Designing a minibinder against an ArsR family regulator

The target is an ArsR family transcriptional regulator from Actinomycetes: MTPETSAGPGQAPHPRHALAPLLSSAVRLSIVAALAATDKAEFGYVRDLVEITDSALSKQISRLEEEGWVTVEKGQVGRRPRTWLRLTEAGTAAYRRHLAALAAIAGPLR

The starting binder has 83 residues: NFVDRVIDRVLRGMPRLSRRYKRFLRRMLRRIMRAIMRFLNFSRRTIENIIRILARIFEQPALNGEENEDLEALREAEEEEEQ

Computed backbone of the complex, before any changes:
């Protein structure tokens, strides 16, 4: 059986190195945080929550999808097309790692 | 609200950021901190430090000027509101 540390935080030598570059954007972190709070969310809901345009959200979702952190599901409600967004397992893990790194930088040093 | 007061204080200490961008960051930081605090139980000191760290992280792209996706998103949203 592996030690507890194999299931816990990463082994990065310095907490700031565990910060995800993709989450250095306020918009992207807001999107990821919103998706982490739910199983999945409609595109329009996230757009309105973050208060950005369709175009801006679409660009950010493409960046997150390319990284493998978000999946896009197309569907319909009635005859109206709907786009659903979810964090992948990798995206959830990256978000949690980012938060853990922030906490490590923030807590002990202050 | 404690979080709001800390955000305002931190942003006041960043004079190189435009007033427009500070309003944008205030919105984003409030949203981000609400989400973080739902899952993690931090002391007030740690919350303040997280806000300061996030604000500094978000400041860097704005000061560099180029390829700033946050500023682009802000500009697009403002253009839409002018309708």
């Amino acid at each position: 059986m592996t030690p507890e540390t194999s299931a816990g935080p990463g082994q990065a030598p310095h907490p700031r190195h565990a910060l995800a570059p993709l989450l250095s954007s306020a918009v992207r972190l807001s999107i990821v945080a919103a998706l982490a709070a739910t199983d999945k969310a409609e595109f329009g809901y996230v757009r309105d929550l973050v208060e950005i345009t369709d175009s801006a959200l679409s660009k950010q979702i493409s960046r997150l999808e390319e990284e493998g952190w978000v999946t896009v599901e197309k569907g319909q409600v009635g005859r109206r097309p709907r786009t659903w967004l979810r964090l992948t397992e990798a995206g959830t893990a990256a978000y949690r790692r980012h938060l853990a790194a922030l906490a490590a930088i923030a807590g002990p040093l202050r | 609200n404690f979080v709001d007061r800390v955000i305002d204080r931190v942003l006041r200490g960043m004079p190189r950021l435009s007033r427009r961008y500070k309003r944008f960051l205030r919105r984003m930081l409030r949203r981000i901190m609400r989400a973080i605090m739902r899952f993690l139980n931090f002391s007030r000191r740690t919350i303040e430090n997280i806000i300061r760290i996030l604000a500094r992280i978000f400041e860097q792209p704005a000061l560099n000027g180029e390829e700033n996706e946050d500023l682009e998103a802000l500009r697009e949203a403002e253009e839409e509101e002018e309708q």

The site is mostly helical. Binder helices 2 and 3 cover a nonpolar surface that includes target Ala26, Leu29, Ala33, Leu99 and Leu102, with target Glu51 at one edge. The binder's acidic helix 4 meets target Ser25 and the basic target residues Arg28, Lys59 and Arg63. All structures and binding effects here are computed rather than measured, and may be mistaken.

Each variant is made from the current lead, initially the starting binder. Target residues are labelled as such; all others are the binder's.

1. The replacements are p.Phe39Glu and p.Pro61Gln. Phe39, in helix 2, grazes target Ala36 and Ala37, while Pro61, in helix 3, has no lasting contact. With this pair, affinity is predicted to increase, and the variant becomes the current lead. Glu39 forms a salt bridge with target Arg96, Gln61 rests against target Ser24, and Glu80 reaches target Thr53. Two underused positions find partners, and either could account for the gain.

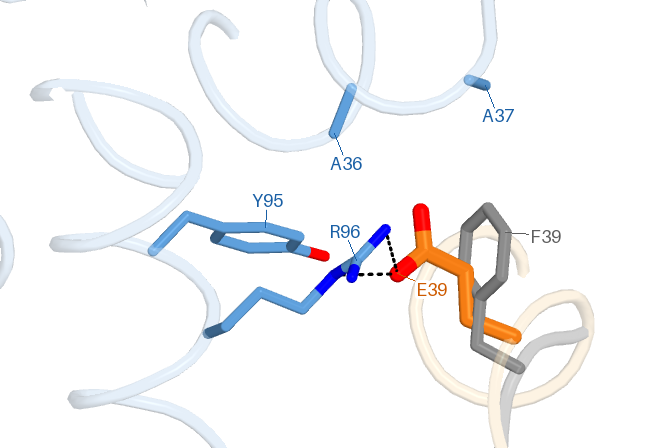
The p.Phe39Glu replacement, old side chain gray and new orange, with target Ala36, Ala37, Tyr95 and Arg96 in blue. These views use one predicted model apiece and draw its polar contacts as dashes; the discussion ignores those that don't recur across predictions.

2. This variant combines p.Leu25Phe, p.Met28Gln, p.Leu54Asp and p.Gln61Leu. Leu25 brushes target Ala26; Met28 lies against target Ala26, Val27 and Val50; Leu54 meets target Leu102; and Gln61 meets target Ser24. Predicted affinity is sharply down. No reliable binding arrangement emerges, so there are no new contacts to read. Burying a carboxylate beside a target leucine is a plausible cause, though any of the four could contribute.

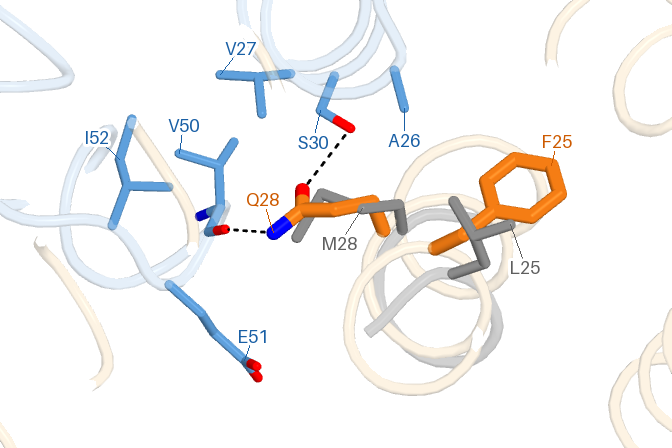
The p.Met28Gln and p.Leu25Phe replacements, with target Ala26, Val27 and Val50.

3. Next come p.Met28Val and p.Asp70Ile. Met28 spans target Ala26, Val27 and Val50, while Asp70, in helix 4, hydrogen-bonds to target Ser25 and the backbone of target Ala26 and Val27. The variant is predicted to engage the target far less strongly than the current lead. Val28 reaches only target Ala26, and Ile70 only target Val27. Aspartate suits the exposed backbone amides at the start of a helix, which isoleucine cannot satisfy, so lost hydrogen bonds probably compound the reduced packing.

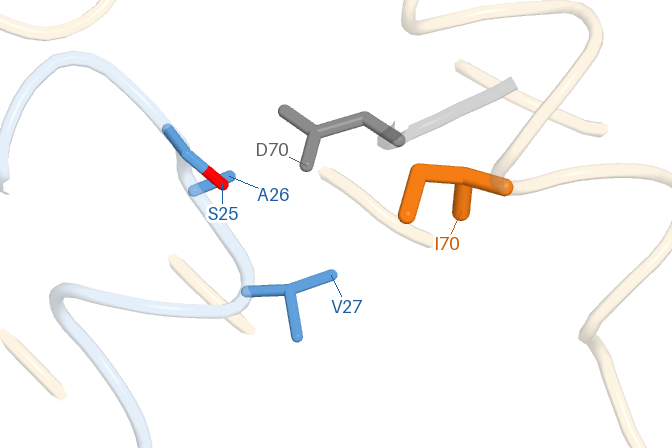
The p.Asp70Ile replacement, with target Ser25, Ala26 and Val27.

4. Here the replacements are p.Arg27Gly, p.Thr46Ser, p.Asp70Glu and p.Glu76Gly. Arg27 pairs with target Glu51, Thr46 skims target Ala106 to Pro108, Asp70 holds target Ser25 to Val27, and Glu76 bonds to target Thr53 and Lys59. The modelled interface binds much worse. Ser46 gains a backbone hydrogen bond from target Pro108, but both glycines lose contact, Glu70 keeps only the bond to target Ser25, and Glu69 loses its salt bridges. The accumulated polar losses are the likely cause.

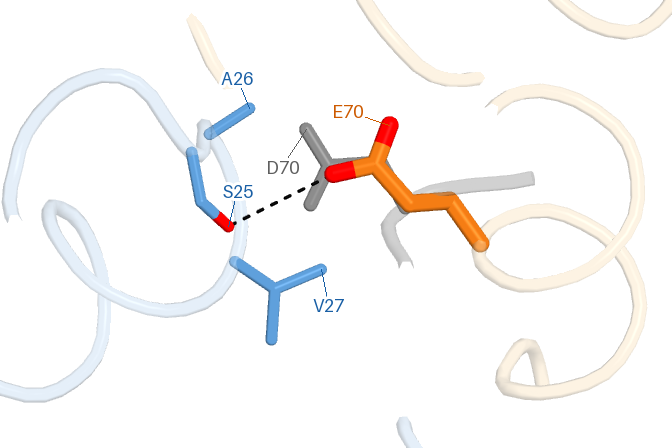
The p.Asp70Glu replacement, with target Ser25, Ala26 and Val27.

5. This variant pairs p.Leu54Trp with p.Ala77Arg. Leu54 sits against target Leu102, and Ala77, in helix 4, just reaches target Glu51 and Thr53. With these changes, affinity is expected to decrease steeply. Trp54 touches target Leu29, Leu99 and Leu102, and Arg77 lies against target Glu51. These added contacts do not explain the loss; perhaps the indole is too bulky for the helices to seat well.

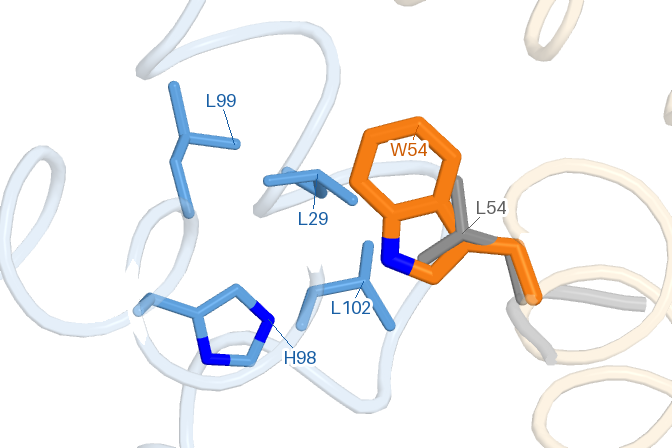
The p.Leu54Trp replacement, with target Leu29, His98, Leu99 and Leu102.

6. The replacements are p.Ile32Leu and p.Glu69Lys. Ile32, in helix 2, fits against target Leu29 and Ser30, and Glu69, in helix 4, bridges target Arg28 and Arg63. Computed affinity is far down. Leu32 retains only target Leu29, Lys69 finds no stable partner, and Met28 and Asp70 shed contacts. A positive charge facing the basic patch is the likelier culprit, although the shifted branch at position 32 may also matter.

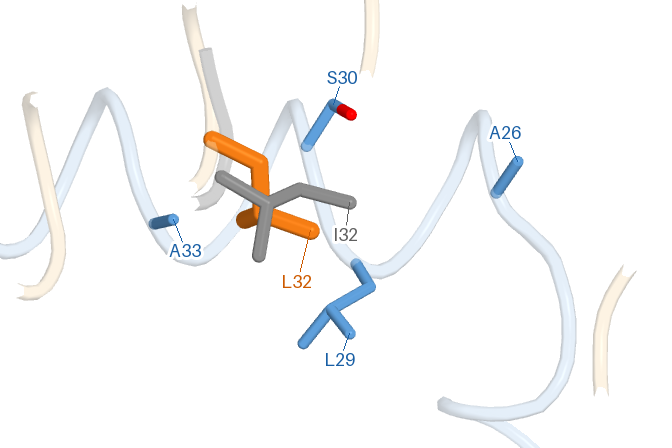
The p.Ile32Leu replacement, with target Leu29, Ser30 and Ala33.

7. This variant carries p.Leu25Ile, p.Ala35Gly, p.Ala62Gly and p.Leu71Gly. Leu25 grazes target Ala26, Ala35 rests on target Ala33, and the other two lack regular contacts. It is predicted to engage the target much less strongly than the current lead. Ile25 still grazes target Ala26, Gly35 only brushes target Tyr95, and Gln61 leaves target Ser24. These modest losses suggest a further cost, since three new glycines could destabilize the binder's helices.

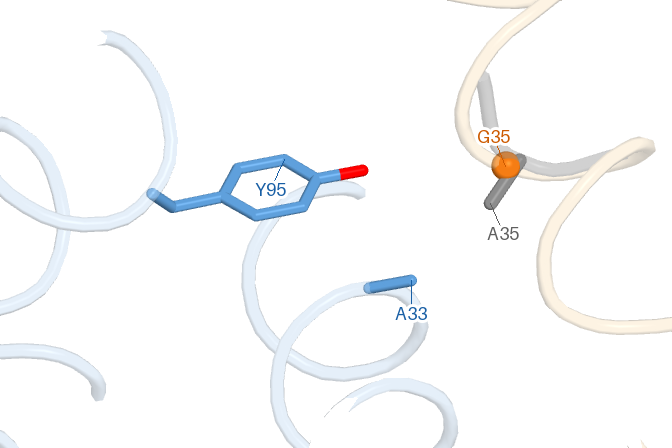
The p.Ala35Gly replacement, with target Ala33 and Tyr95.

8. Next are p.Glu39Gly and p.Gln61Ala, at positions touching target Arg96 and Ser24, respectively. For this variant, the modelled interface binds far worse. Gly39 has no salt bridge, and Ala61 scarcely reaches target Ser24. This supports the value of the pair introduced in variant 1 without separating them, and glycine may additionally weaken helix 2.

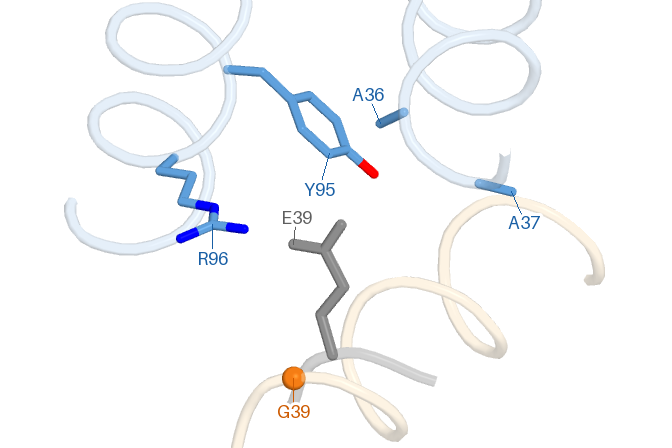
The p.Glu39Gly replacement, with target Ala36, Ala37 and Arg96.

9. The replacements p.Arg27Glu and p.Arg31Gln alter two helix 2 arginines that pair with target Glu51; Arg31 also contacts target Leu49 and bonds to its backbone. Affinity is expected to stay about level, and the current lead is kept. Glu27 disengages, and Gln31 keeps only the packing against target Leu49. These salt bridges apparently contribute little, perhaps because water competes for them at the edge of the site.

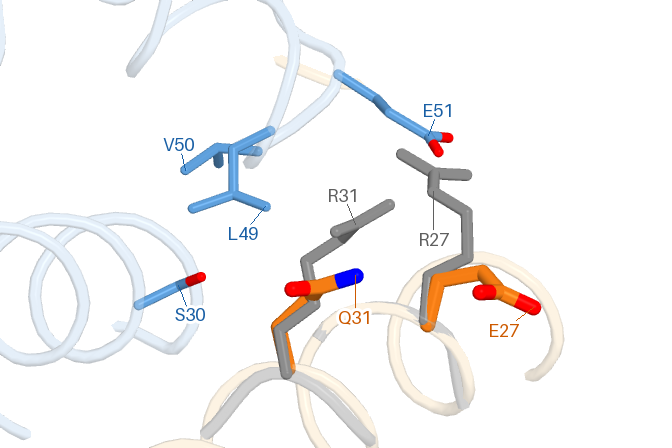
The p.Arg31Gln and p.Arg27Glu replacements, with target Leu49, Val50 and Glu51.

10. This variant combines p.Arg31Gln, p.Glu39Asn, p.Phe42Tyr and p.Ile53Met. Arg31 contacts target Leu49 and Glu51, Glu39 pairs with target Arg96, loop residue Phe42 meets target Ala103, and Ile53 covers target Ile105 and Ala106. Predicted affinity is essentially flat, so nothing is carried forward. Gln31 and Asn39 form no salt bridges, Tyr42 keeps target Ala103, and Met53 packs against target Leu102 and Ile105. Either the bridges are dispensable, or new packing by Ile50 and Leu54 compensates.

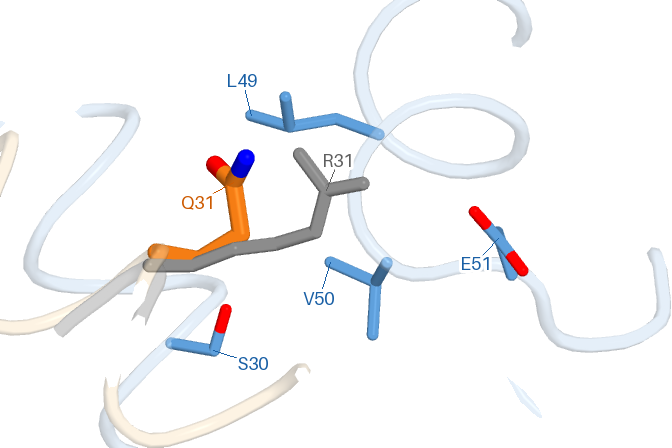
The p.Arg31Gln replacement, with target Leu49, Val50 and Glu51.

11. Here p.Leu40Ile accompanies p.Asp70Glu. Leu40, in a loop, touches target Leu99, and Asp70 hydrogen-bonds along target Ser25 to Val27. The variant is predicted to engage the target less strongly than the current lead. Ile40 loses contact, and Glu70 bonds to target Ser25 and Ala26 but only packs against target Val27. Glu69 and Glu76 also change or lose partners, suggesting that the extra methylene displaces helix 4.

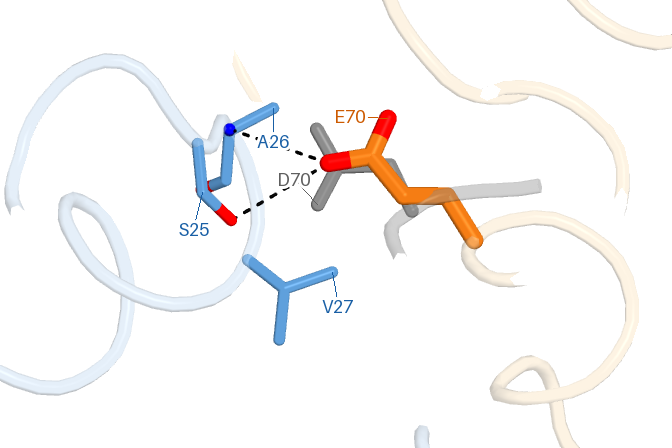
The p.Asp70Glu replacement, with target Ser25, Ala26 and Val27.

12. The replacements are p.Leu25Val, p.Ala35Glu, p.Phe58Ser and p.Asp70Glu. Leu25 skims target Ala26, Ala35 faces target Ala33, Phe58 covers target Ser24 to Ala26, and Asp70 holds target Ser25 to Val27. This interface is predicted to bind far worse, and the binder cannot be placed with confidence. A large charged residue in alanine's space may add to the cost of altering Asp70, but there are no dependable contacts to confirm it.

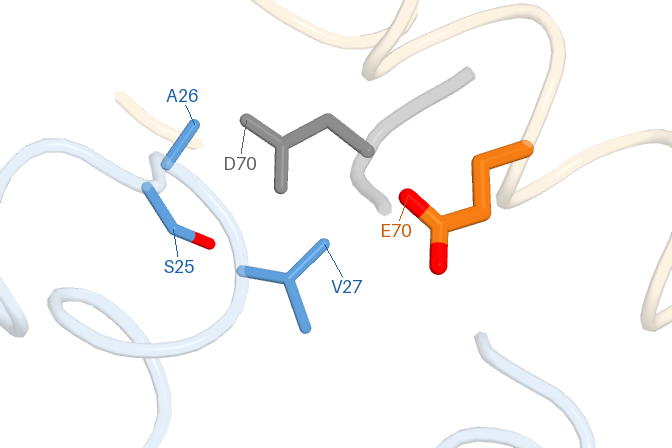
The p.Asp70Glu replacement overlaid on the current lead's pose, with target Ser25, Ala26 and Val27.

13. This variant pairs p.Ala35Gly with p.Glu72Gln. Ala35 touches target Ala33, and Glu72 forms a salt bridge with target Lys59. With both replaced, affinity is expected to hold roughly steady, and the current lead stays. Gly35 brushes target Tyr95, Gln72 has no lasting partner, and Glu39 picks up target Leu99. Neither original contact seems essential, so Gly35 alone probably does not explain variant 7.

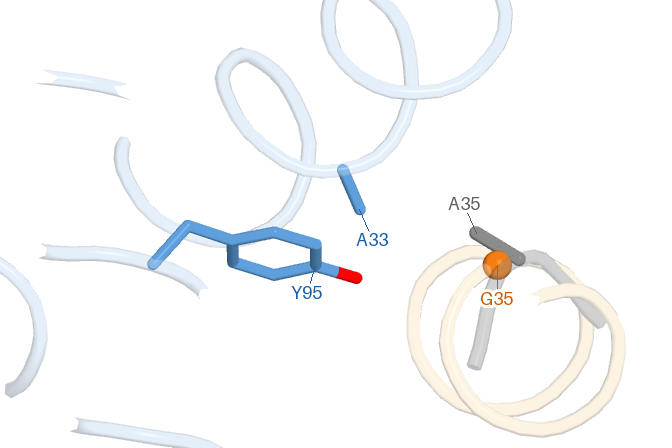
The p.Ala35Gly replacement, with target Ala33 and Tyr95.

14. Next come p.Met28Lys, p.Arg31Val, p.Asn41Pro and p.Glu69Asp. Met28 spans target Ala26, Val27 and Val50; Arg31 contacts target Leu49 and Glu51; loop residue Asn41 has no regular partner; and Glu69 bridges target Arg28 and Arg63. Predicted affinity is up, and this becomes the current lead. Lys28 still packs against target Ala26 and Val50, while hydrogen-bonding to the latter's backbone and, through its own backbone, to target Ser30. Val31 meets target Ser30 and Leu49, and Pro41 stays unengaged. Asp69 keeps both bridges and adds target Lys59 and Gln60, although Glu76 loses its bridge. Lysine's nonpolar stem and polar tip, and a better placed carboxylate, are plausible contributors, but none is isolated.

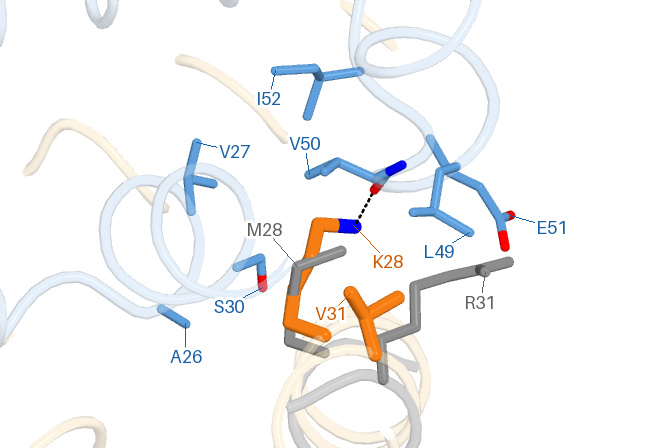
The p.Met28Lys and p.Arg31Val replacements, with target Ala26, Ser30, Leu49 and Val50.

15. This variant carries p.Phe24Leu, p.Lys28Gly, p.Thr46Ile and p.Glu80Phe. Phe24 meets target Val27, Lys28 holds target Ala26, Ser30 and Val50, Thr46 grazes target Ala106 and Gly107, and Glu80 touches target Thr53. It is predicted to engage the target less strongly than the current lead. Leu24 keeps its partner and Ile46 packs more closely, but Phe80 hardly reaches target Thr53, and Gly28 retains only its backbone bond to target Ser30. Removing the lysine side chain probably costs most.

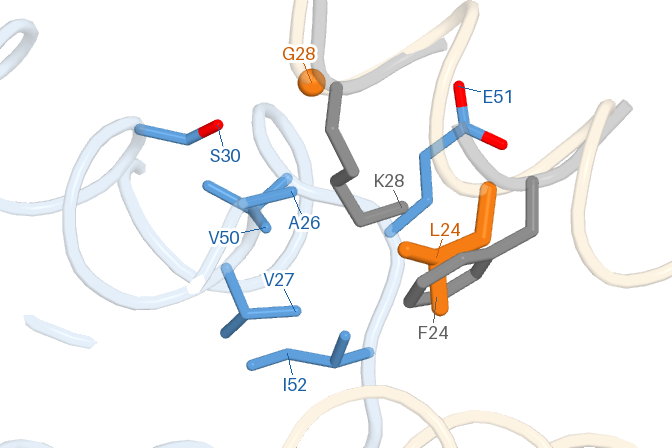
The p.Lys28Gly and p.Phe24Leu replacements, with target Ala26, Val27, Ser30 and Val50.

16. The replacements are p.Ile53Lys and p.Asp70Thr. Ile53 covers target Ile105 and Ala106, and Asp70 bonds along target Ser25 to Val27. The modelled interface binds worse. Lys53 retains only target Ile105. Thr70 keeps the backbone bonds but loses target Ser25, which Asp69 takes up while leaving target Lys59 and Arg63. Both the charge on a nonpolar patch and the rearranged polar network could be responsible.

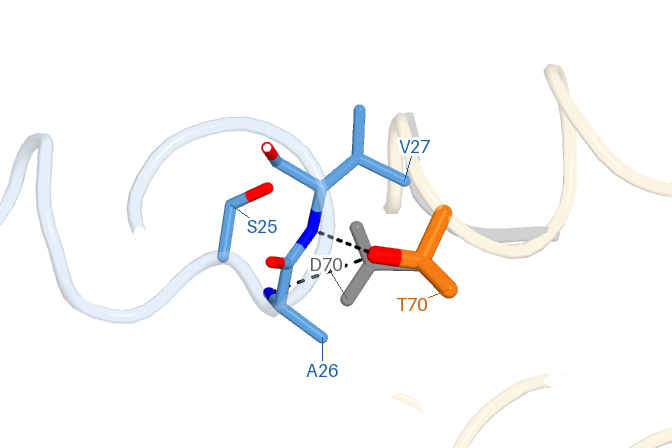
The p.Asp70Thr replacement, with target Ser25, Ala26 and Val27.

17. Here p.Phe58Glu accompanies p.Leu71Val. Phe58, in helix 3, lies across target Ser24 to Ala26, while Leu71 has no persistent contact. Affinity is expected to remain about the same, and neither replacement is kept. Glu58 hydrogen-bonds to the backbone of target Ala26, and several contacts shift elsewhere. The new bond may offset the lost aromatic packing.

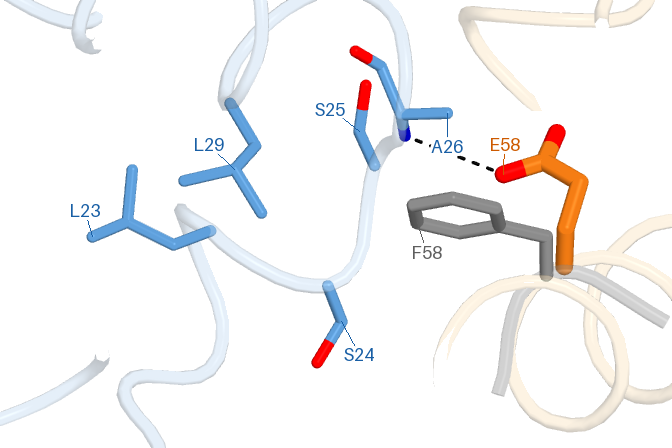
The p.Phe58Glu replacement, with target Ser24, Ser25 and Ala26.

18. This variant combines p.Ile32Val, p.Ile53Glu, p.Ile57Val and p.Phe58Met. Ile32 meets target Leu29 and Ser30, Ile53 covers target Ile105 and Ala106, Ile57 touches target Ser24, and Phe58 spans target Ser24 to Ala26. Computed affinity is down. Both valines keep their partners, Met58 retains only target Ala26, and Glu53 lies against target Leu102 and Ile105. Charge among these nonpolar residues is a likely penalty, as is the new proximity of Arg56 to target Arg16.

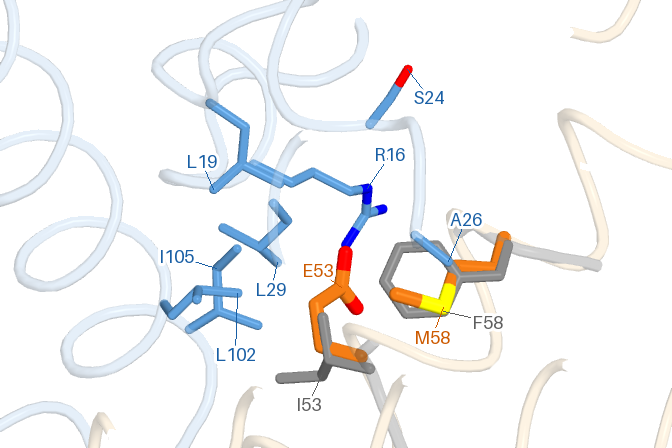
The p.Phe58Met and p.Ile53Glu replacements, with target Ser24, Ala26, Leu102 and Ile105.

19. The replacements p.Arg56Glu and p.Glu82Ala fall in helices 3 and 4, at positions without lasting target contacts. The modelled interface binds about as well as before, and the current lead stays. Glu56 only grazes target Arg16, and Ala82 remains unengaged. The opposite charges presumably meet too loosely to matter.

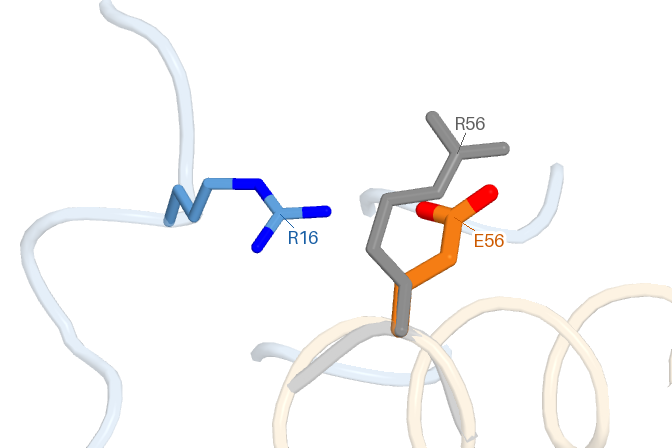
The p.Arg56Glu replacement, with target Arg16.

The best design is variant 14, which has a confidently modelled interface and is predicted to bind better than the start. It carries p.Phe39Glu and p.Pro61Gln from variant 1, plus p.Met28Lys, p.Arg31Val, p.Asn41Pro and p.Glu69Asp.

Its sequence is: NFVDRVIDRVLRGMPRLSRRYKRFLRRKLRVIMRAIMRELPFSRRTIENIIRILARIFEQQALNGEENDDLEALREAEEEEEQ

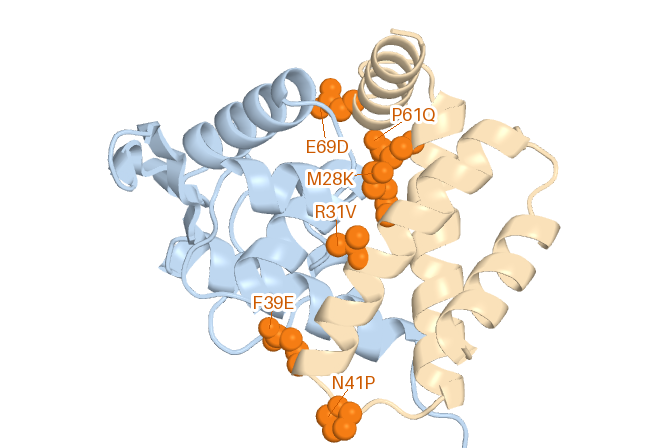
The final complex, with the target pale blue, the binder pale orange and side chains that differ from the start as orange spheres.

Because replacements always come in groups, the preferences at single positions are inferences. The predictions most consistently favor Asp70 against target Ser25 to Val27: every variant replacing it fares worse, even with glutamate. Beside it, they favor an acid at position 69 for target Arg28, Lys59 and Arg63. Position 28 suits a long side chain that reaches target Val50, with lysine adding a hydrogen bond. Glu39 and Gln61 are favored as a pair, although Asn39 is tolerated in one combination.

On the nonpolar surface, the predictions favor medium-sized hydrophobic residues: Ile32, Leu54, and isoleucine or methionine at position 53. There is more freedom at positions 27, 31 and 72, and position 58 can trade its ring for glutamate. The changes to avoid, on these predictions, are charge at position 53 or 54, great bulk at 54, a positive residue at 69, and several glycines in the helices.